The target was a tRNA-binding protein from Alphaproteobacteria, with the sequence: MPDFFDIELRVGEIVKAETFAEAKKPAYKLWINFGAALGIKTSSAQITSLYTTQMLIGKLVIAVTNLEPKQVGPFISEVLLLGVDGKNDGDIILIAPDDKADIGNRVH

The starting antibody Fv, its heavy and light chains each numbered sequentially, was: VH: EVQLVQSGAEVKKPGESLKISCKGSGYSFADYRIGWVRQMPGKGLEWMGIIEVYFSRTRYSPSFQGQVTISADKSISTAYLQWSSLKASDTAMYYCARLNAEIAGFDFWGQGTLVTVSS VL: DIQMTQSPSSLSASVGDRVTITCRASQSINSFLNWYQQKPGKAPKLLIYAASSLQSGVPSRFSGSGSGTDFTLTISSLQPEDFATYYCQQSYSTPYTFGQGTKVEVK

A model of the two together, with the target as the first chain:
């Protein structure tokens, strides 16, 4: 119970996405808006099999927002996007809220 | 070469319907978002809304929510802006533009479609 | 919605002048700020993205600066083809609002 309450999940909106050429595994660098209080957070995400960078901008996502930042090569990853496995090995399908969700809202 | 080509100018009467188009070429159309911008005569640019073409998911500026419909047909690389009942205040130039996620900016624009609504 | 306010609304300048246009956001937009140029009867053209990055094919006399809420577009030496209207736009969150525009006119 205490550990669950320590995890913070929030709605974010992807505002920028780039290929992560320096990563050992195929990945994207993401900039995600979590609203006025949290602002922009970064993430390294291995979601290249089903998404292009252009498909990602403006997409709503659910992310863990209260983890320690992690160095991934030359890039700092501050949040962890939630996803589920897809049909093929390496496919990741992003978890997202319904269309009406406001950015920054907490999952409860 | 990336191009966005819009349908031609329209002259309409209040109450009529209209659907204008924006056809993309030279890139993977379905992968990009297409935005629509209004410019009333002598005025500045107003953001109307955007469509995620691949999933046909739209997001509107509050000022335009319920006033227009944005749609796309990815099989013919075309986005649309549509009114069910035009008003004289809809007289404006309308632009479509492509969002580039790697720069977070609108890097290619259509030539514009002039819509004139008068009695 | 994030409001974008440009200043001045218009200015008169001569070829060779240094021109400065400012844009202020109603809240922090980090560096998600674009500048566009629009000539009469033409579509807008992207000049600057990410507050300070020059778009491909844009002359180096154009530059952008700022972050947070205050941004500036500078034309170091105005050319005849630079008489136009300039718009800032935030790309931080939808709706991607524009400033009111700044018209640069011949003196």
């Amino acid at each position: 119970m205490p550990d669950f309450f320590d995890i913070e999940l929030r709605v974010g909106e992807i505002v920028k996405a780039e290929t992560f050429a320096e990563a050992k595994k195929p990945a994207y660098k993401l900039w995600i808006n979590f609203g006025a209080a949290l602002g922009i957070k970064t993430s390294s995400a291995q979601i290249t099999s089903l998404y292009t960078t252009q498909m990602l901008i403006g997409k709503l996502v659910i992310a863990v927002t209260n983890l320690e930042p992690k160095q991934v090569g030359p890039f700092i990853s501050e949040v962890l996007l939630l996803g589920v496995d897809g049909k093929n090995d390496g496919d990741i399908i992003l978890i997202a809220p319904d269309d009406k969700a406001d950015i920054g809202n907490r999952v409860h | 070469e990336v191009q966005l080509v819009q349908s031609g100018a329209e002259v309409k009467k209040p109450g009529e319907s209209l659907k204008i188009s924006c056809k993309g070429s030279g890139y993977s159309f379905a992968d990009y978002r297409i935005g629509w911008v209004r410019q009333m005569p002598g005025k500045g640019l107003e953001w109307m809304g955007i469509i995620e073409v691949y999933f046909s998911r739209t997001r509107y500026s509050p000022s335009f929510q319920g006033q227009v419909t944005i749609s796309a047909d990815k099989s013919i690389s075309t986005a649309y802006l549509q009114w069910s009942s035009l008003k004289a205040s809809d007289t404006a130039m309308y632009y479509c533009a492509r969002l580039n996620a790697e720069i977070a900016g609108f890097d290619f624009w259509g030539q514009g479609t002039l819509v004139t609504v008068s009695s | 919605d994030i409001q974008m306010t440009q200043s001045p609304s218009s200015l008169s300048a001569s070829v060779g002048d240094r021109v400065t246009i400012t844009c202020r956001a109603s809240q922090s937009i980090n560096s998600f700020l674009n500048w566009y140029q629009q000539k009469p009867g033409k579509a807008p053209k992207l000049l600057i993205y990410a507050a300070s990055s020059l778009q491909s094919g844009v002359p180096s006399r154009f530059s952008g600066s700022g972050s947070g809420t205050d941004f500036t577009l500078t034309i170091s030496s105005l050319q005849p083809e630079d008489f136009a209207t300039y718009y800032c736009q935030q790309s931080y969150s939808t709706p991607y609002t524009f400033g009111q525009g700044t018209k640069v006119e011949v003196k």

Every structure and binding effect described here was predicted by computer, and none was measured.

The first variant carried light Y96K and was a poorer predicted binder than the starting design. The swap replaced an aromatic ring in CDR-L3 with a flexible, positively charged side chain. Neither antibody could be placed reliably on the target, so no contact explained the difference, and the starting design remained the baseline.

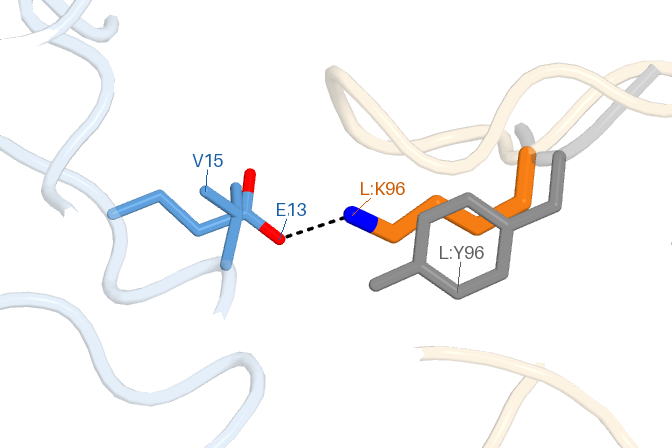
Light Y96K near target Glu13 and Val15, with the old side chain gray, the new one orange and target residues blue. Throughout, dashed lines are the polar contacts of just the one model drawn; the text follows the consensus of the predictions, so the two can differ.

Heavy R57K/L99R ranked lower than the baseline. It kept a positive charge in CDR-H2 and added another in place of a hydrophobic leucine in CDR-H3. The binding mode stayed uncertain, and neither swap was kept.

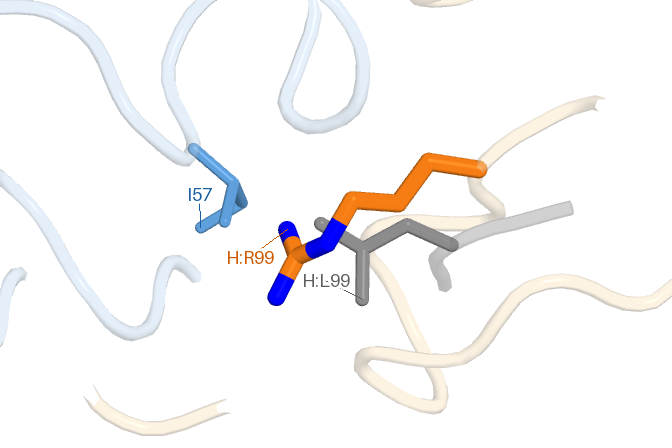
Heavy L99R beside target Ile57.

Heavy E52I/light T94K was inferior by the score. Removing a carboxylate from CDR-H2 and adding a lysine to CDR-L3 made the loops more positive, but gave no dependable model of the complex from which to judge either swap.

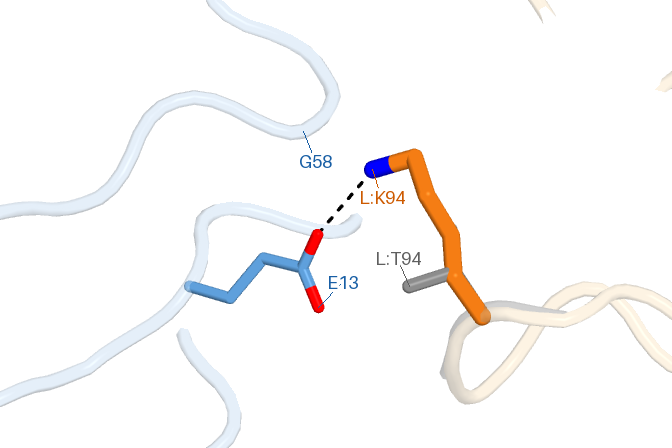
Light T94K with target Glu13 and Gly58.

The pairing heavy Y32N/light Y92H was predicted to be harmful. Tyrosines in CDR-H1 and CDR-L3 gave way to smaller polar residues. This reduced the aromatic surface available for packing, although without a settled orientation the cause could not be traced.

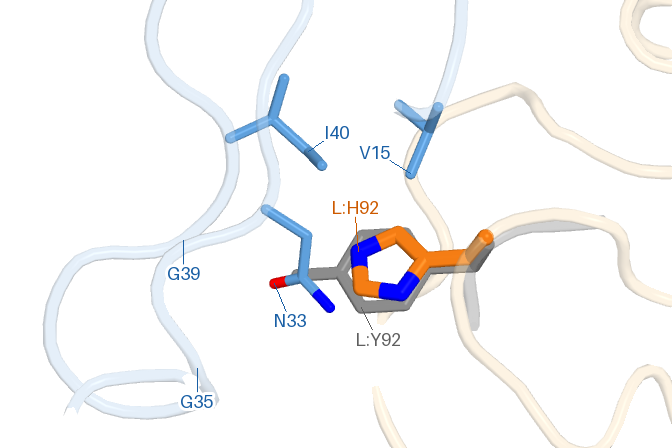
Light Y92H near target Val15, Asn33 and Ile40.

With heavy R59Y/light F32W, the antibody ranked lower. CDR-H2 traded a positive charge for a phenol, and the CDR-L1 phenyl ring grew into an indole. The added aromatic bulk left the site of binding unresolved.

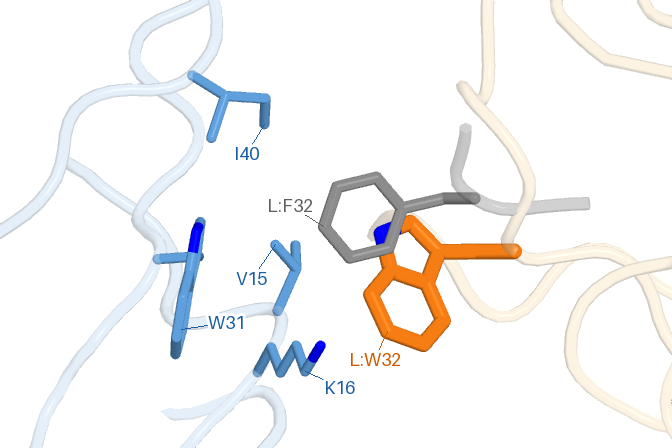
Light F32W among target Val15, Lys16, Trp31 and Ile40.

Heavy R33E/light Y92F made a poorer predicted binder. One swap reversed a charge in CDR-H1 and the other removed a hydroxyl from CDR-L3. Again there were no trustworthy contacts to interpret.

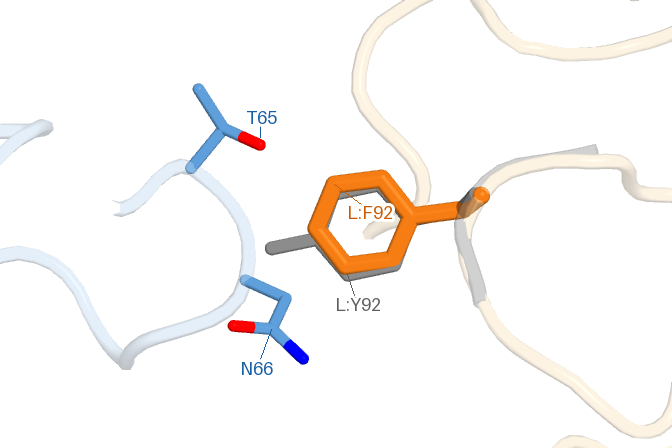
Light Y92F near target Thr65 and Asn66, with the old binder laid onto the new pose.

Heavy A101G/light Y92R was inferior by the score. Glycine allowed the CDR-H3 backbone more freedom, and arginine put a charge where CDR-L3 had held a ring. The placement remained doubtful, and the baseline was still the starting design.

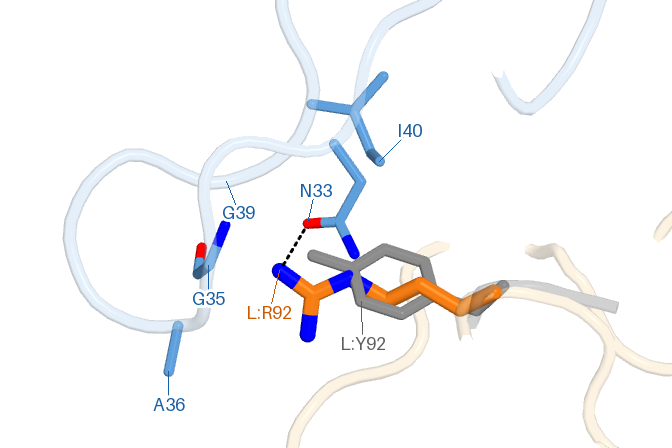
Light Y92R near target Asn33, Gly39 and Ile40.

Heavy N100D/light T94K ranked far higher and became the baseline. The antibody now adopted a well-defined position on the target. In CDR-H3, heavy Asp100 formed a hydrogen bond with Gln54 in a target helix. In CDR-L3, light Lys94 made a salt bridge with Glu13 on a target strand and a hydrogen bond to the backbone of target Gly58.

Lysine offered reach and charge that threonine lacked, while aspartate supplied a strong acceptor for a glutamine amide. Light T94K had brought no gain alongside heavy E52I, however. The benefit might have come from the aspartate, from the pair, or from a lysine whose value had earlier been masked.

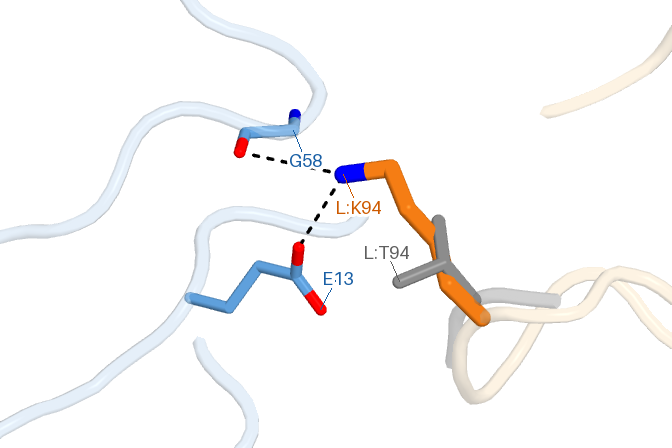
Light T94K beside target Glu13 and Gly58.

Under heavy A101N/light Y92Q, the modelled interface deteriorated sharply, and the antibody lost its defined position. In the baseline, heavy Ala101 had nestled against target Gln54 and Ile57, its backbone hydrogen-bonding to that glutamine and to the backbone of target Ala17. Light Tyr92 had rested on target Asn33 and Ile40, also bonding to the former through its backbone. Crowding at the alanine site or loss of the ring could have been responsible, and both swaps were discarded.

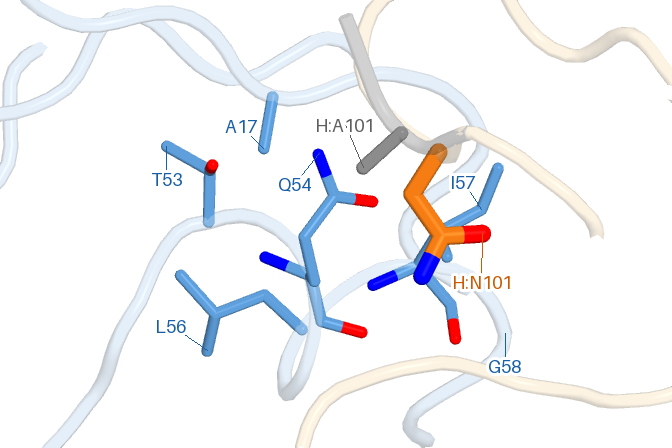
Heavy A101N near target Ala17, Gln54 and Ile57, with the variant laid onto the earlier design's pose.

Heavy E102Q/A104P was a much poorer predicted binder and could no longer be placed with confidence. Heavy Glu102 had lain against target Glu18 and hydrogen-bonded to target Thr53, whereas heavy Ala104 had only grazed target Val15 and Ile57. Glutamine might have weakened the hydrogen bond, or proline might have distorted CDR-H3 by restricting its backbone. The baseline stood.

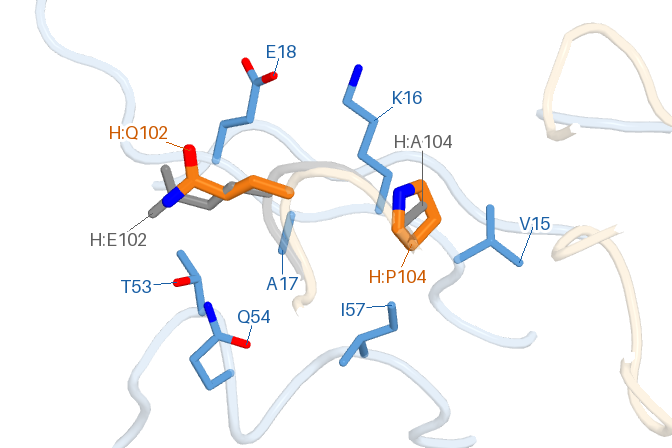
Heavy E102Q/A104P with target Val15, Glu18, Thr53 and Ile57.

The single swap heavy R33N was predicted to be helpful and was carried forward. The CDR-H1 arginine had packed against target Met55 and Ile57 and hydrogen-bonded to the backbone of both, as well as that of target Gln54. Asparagine kept only the bond to target Ile57. Elsewhere, heavy Phe55 gained packing against target Lys59, while light Lys94 lost its bond to target Gly58. Although it made fewer contacts itself, the compact neutral residue may have let the neighboring loop settle more comfortably.

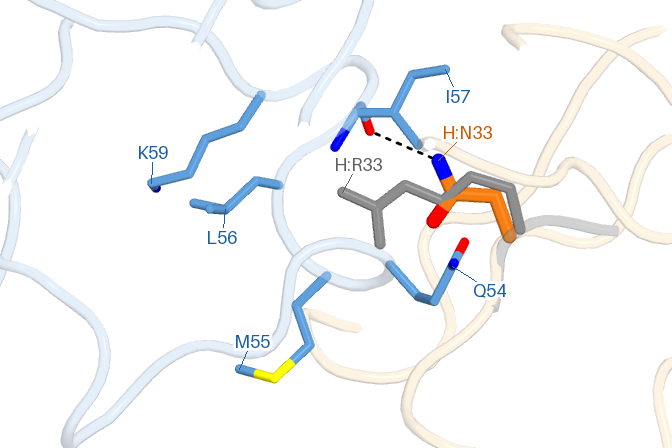
Heavy R33N alongside target Gln54, Met55, Ile57 and Lys59.

Heavy T58I was predicted to be harmless, ranking about level with the baseline. Neither threonine nor isoleucine at this CDR-H2 position made lasting contact with the target, which probably explained the indifference to polarity. Threonine was retained.

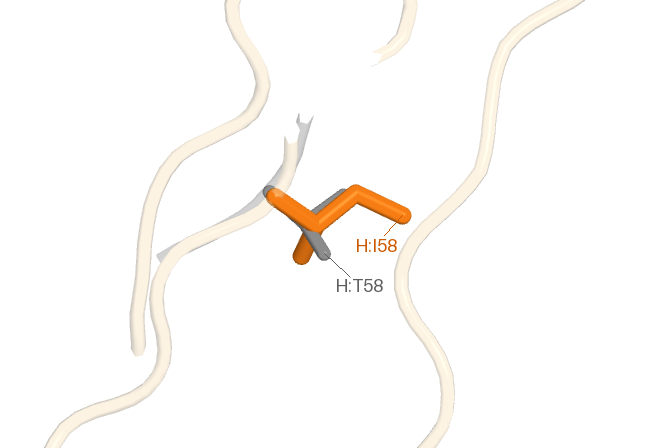
Heavy T58I, with no target residue close enough to be drawn.

Heavy Y32P/R57L ranked lower and was set aside. Proline gave up the packing of heavy Tyr32 against target Gln54. Leucine still touched target Asp99 but could not reproduce the salt bridge of heavy Arg57, though it did remove a positive charge from beside target Lys59.

The effects spread, with hydrogen bonds lost from heavy Asp31, Asp100 and Glu102. New bonds from heavy Asn33 and the heavy Leu99 backbone to target Gln54, and packing of heavy Glu52 against target Gly58, apparently did not compensate.

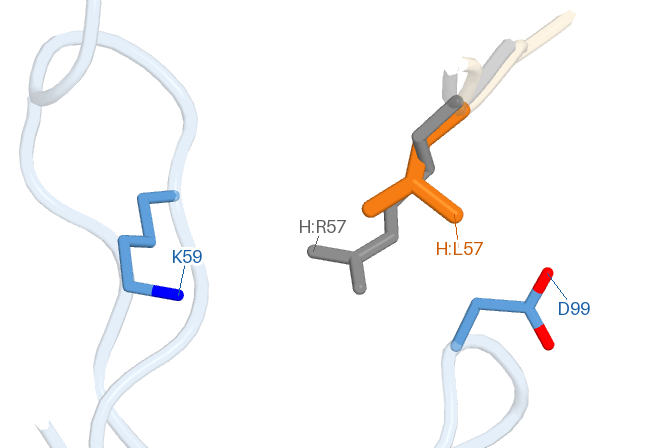
Heavy R57L with target Lys59 and Asp99.

The variant heavy R57H/L99N was far inferior by the score and was also dropped. Histidine, like leucine before it, kept contact with target Asp99 without the salt bridge. In CDR-H3, heavy Leu99 had packed against target Ile57, but asparagine merely brushed that residue and target Gln54. The bond from heavy Glu102 to target Thr53 disappeared too. Losing a charge pair and a hydrophobic contact together plausibly accounted for the large decline.

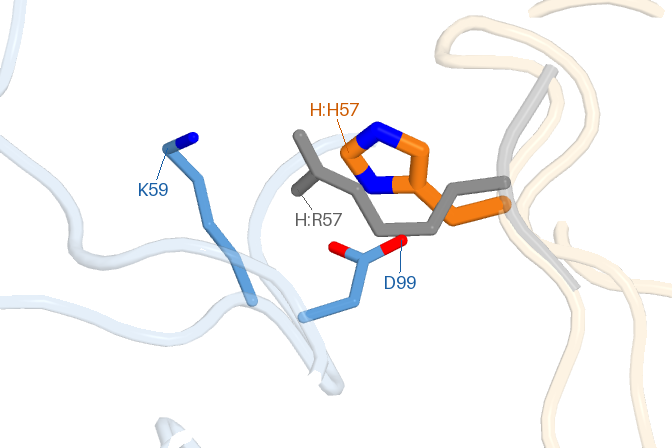
Heavy R57H near target Lys59 and Asp99.

With heavy Y54I, the modelled interface deteriorated, so tyrosine stayed. Both side chains packed against target Met55, but their neighbors behaved differently. Heavy Asp31 lost its packing and backbone hydrogen bond with that methionine, and heavy Phe55 left target Tyr51, while heavy Glu102 gained contact with target Thr53. The flat ring may have supported CDR-H1 and CDR-H2 around the target helix in a way that branched isoleucine could not.

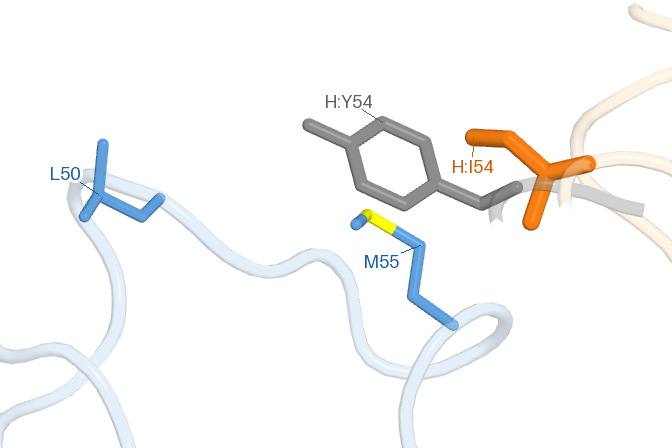
Heavy Y54I beside target Leu50 and Met55.

Heavy E52N/V53I was a better predicted binder and became the baseline. Heavy Glu52 had scarcely reached target Gly58 and Lys59, whereas asparagine hydrogen-bonded to the backbone of target Met55 and Ile57. An amide can donate to backbone carbonyls and a carboxylate cannot, which suggested a reason for the gain. Heavy residue 53 made no persistent target contact in either form, though an indirect contribution could not be excluded. Heavy Glu102 also gained packing against target Thr53 as heavy Ala101 lost it, and light Tyr92 let go of target Asn33.

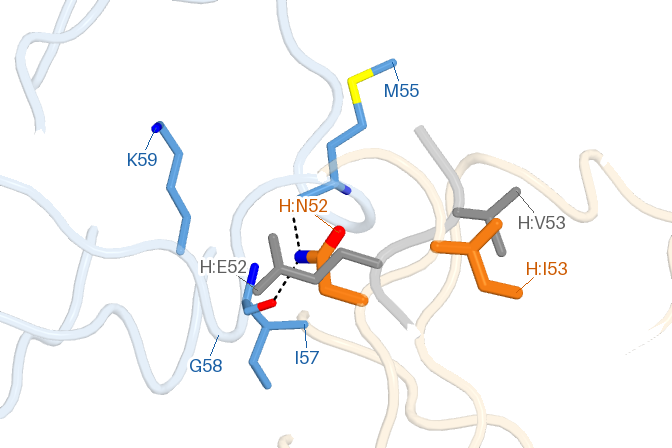
Heavy E52N/V53I with target Met55, Ile57, Gly58 and Lys59.

Heavy F55S/L99R was predicted to be harmful. In CDR-H2, heavy Phe55 had spanned target Tyr51, Met55 and Lys59, and the small serine held none of them. Heavy Arg99 preserved the packing against target Ile57 and added a hydrogen bond to the backbone of target Val15. Heavy Asn33 and Ala101 gained some packing, but heavy Glu102 lost its hold on target Thr53. The missing aromatic ring seemed the likeliest cost, although neither swap was tested alone.

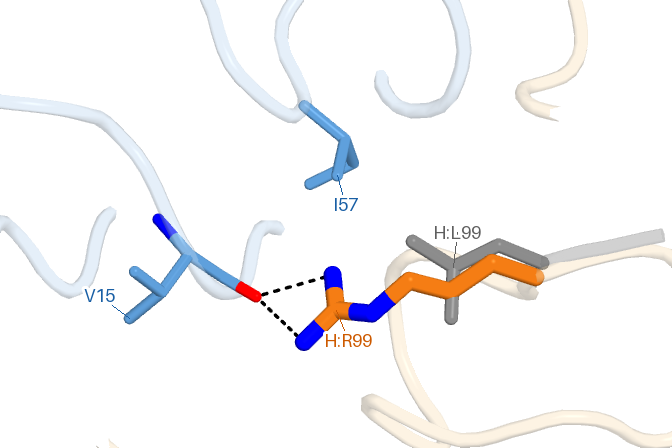
Heavy L99R near target Val15 and Ile57.

The best design overall combined heavy R33N/E52N/V53I/N100D with light T94K. It ranked far higher than the start and had a confidently predicted interface. Its sequence was: VH: EVQLVQSGAEVKKPGESLKISCKGSGYSFADYNIGWVRQMPGKGLEWMGIINIYFSRTRYSPSFQGQVTISADKSISTAYLQWSSLKASDTAMYYCARLDAEIAGFDFWGQGTLVTVSS VL: DIQMTQSPSSLSASVGDRVTITCRASQSINSFLNWYQQKPGKAPKLLIYAASSLQSGVPSRFSGSGSGTDFTLTISSLQPEDFATYYCQQSYSKPYTFGQGTKVEVK

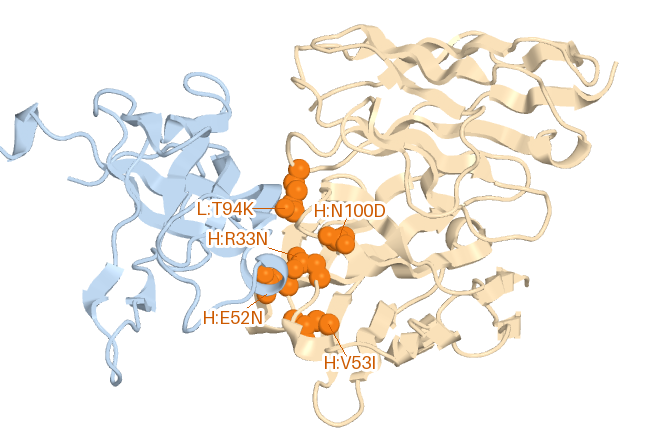
The whole final complex, with the target pale blue, the binder pale orange and side chains that differ from the start as orange spheres.

The predictions favored a binder that met the target stretch from Gln54 to Ile57 with short polar side chains: asparagines at heavy 33 and 52 for its backbone, and aspartate at heavy 100 for its glutamine. Nonpolar packing surrounded these bonds, with aromatic heavy Tyr54 and Phe55 on target Met55, heavy Leu99 and the small Ala101 on target Ile57, and light Phe32 and Tyr92 on the target strands around Ile40. Heavy Tyr32 and Glu102 added contacts with the target helix. Positive side chains suited the acidic sites, where heavy Arg57, heavy Arg59 and light Lys94 paired with target Glu13, and heavy Arg57 also reached target Asp99.

The clearest swap to avoid was isoleucine for the ring at heavy 54. On the weaker evidence of paired swaps, the predictions also disfavored removing the ring at heavy 55 or light 92, removing the charge at heavy 57 or 102, making heavy 99 polar, enlarging heavy 101, and placing proline at heavy 32 or 104.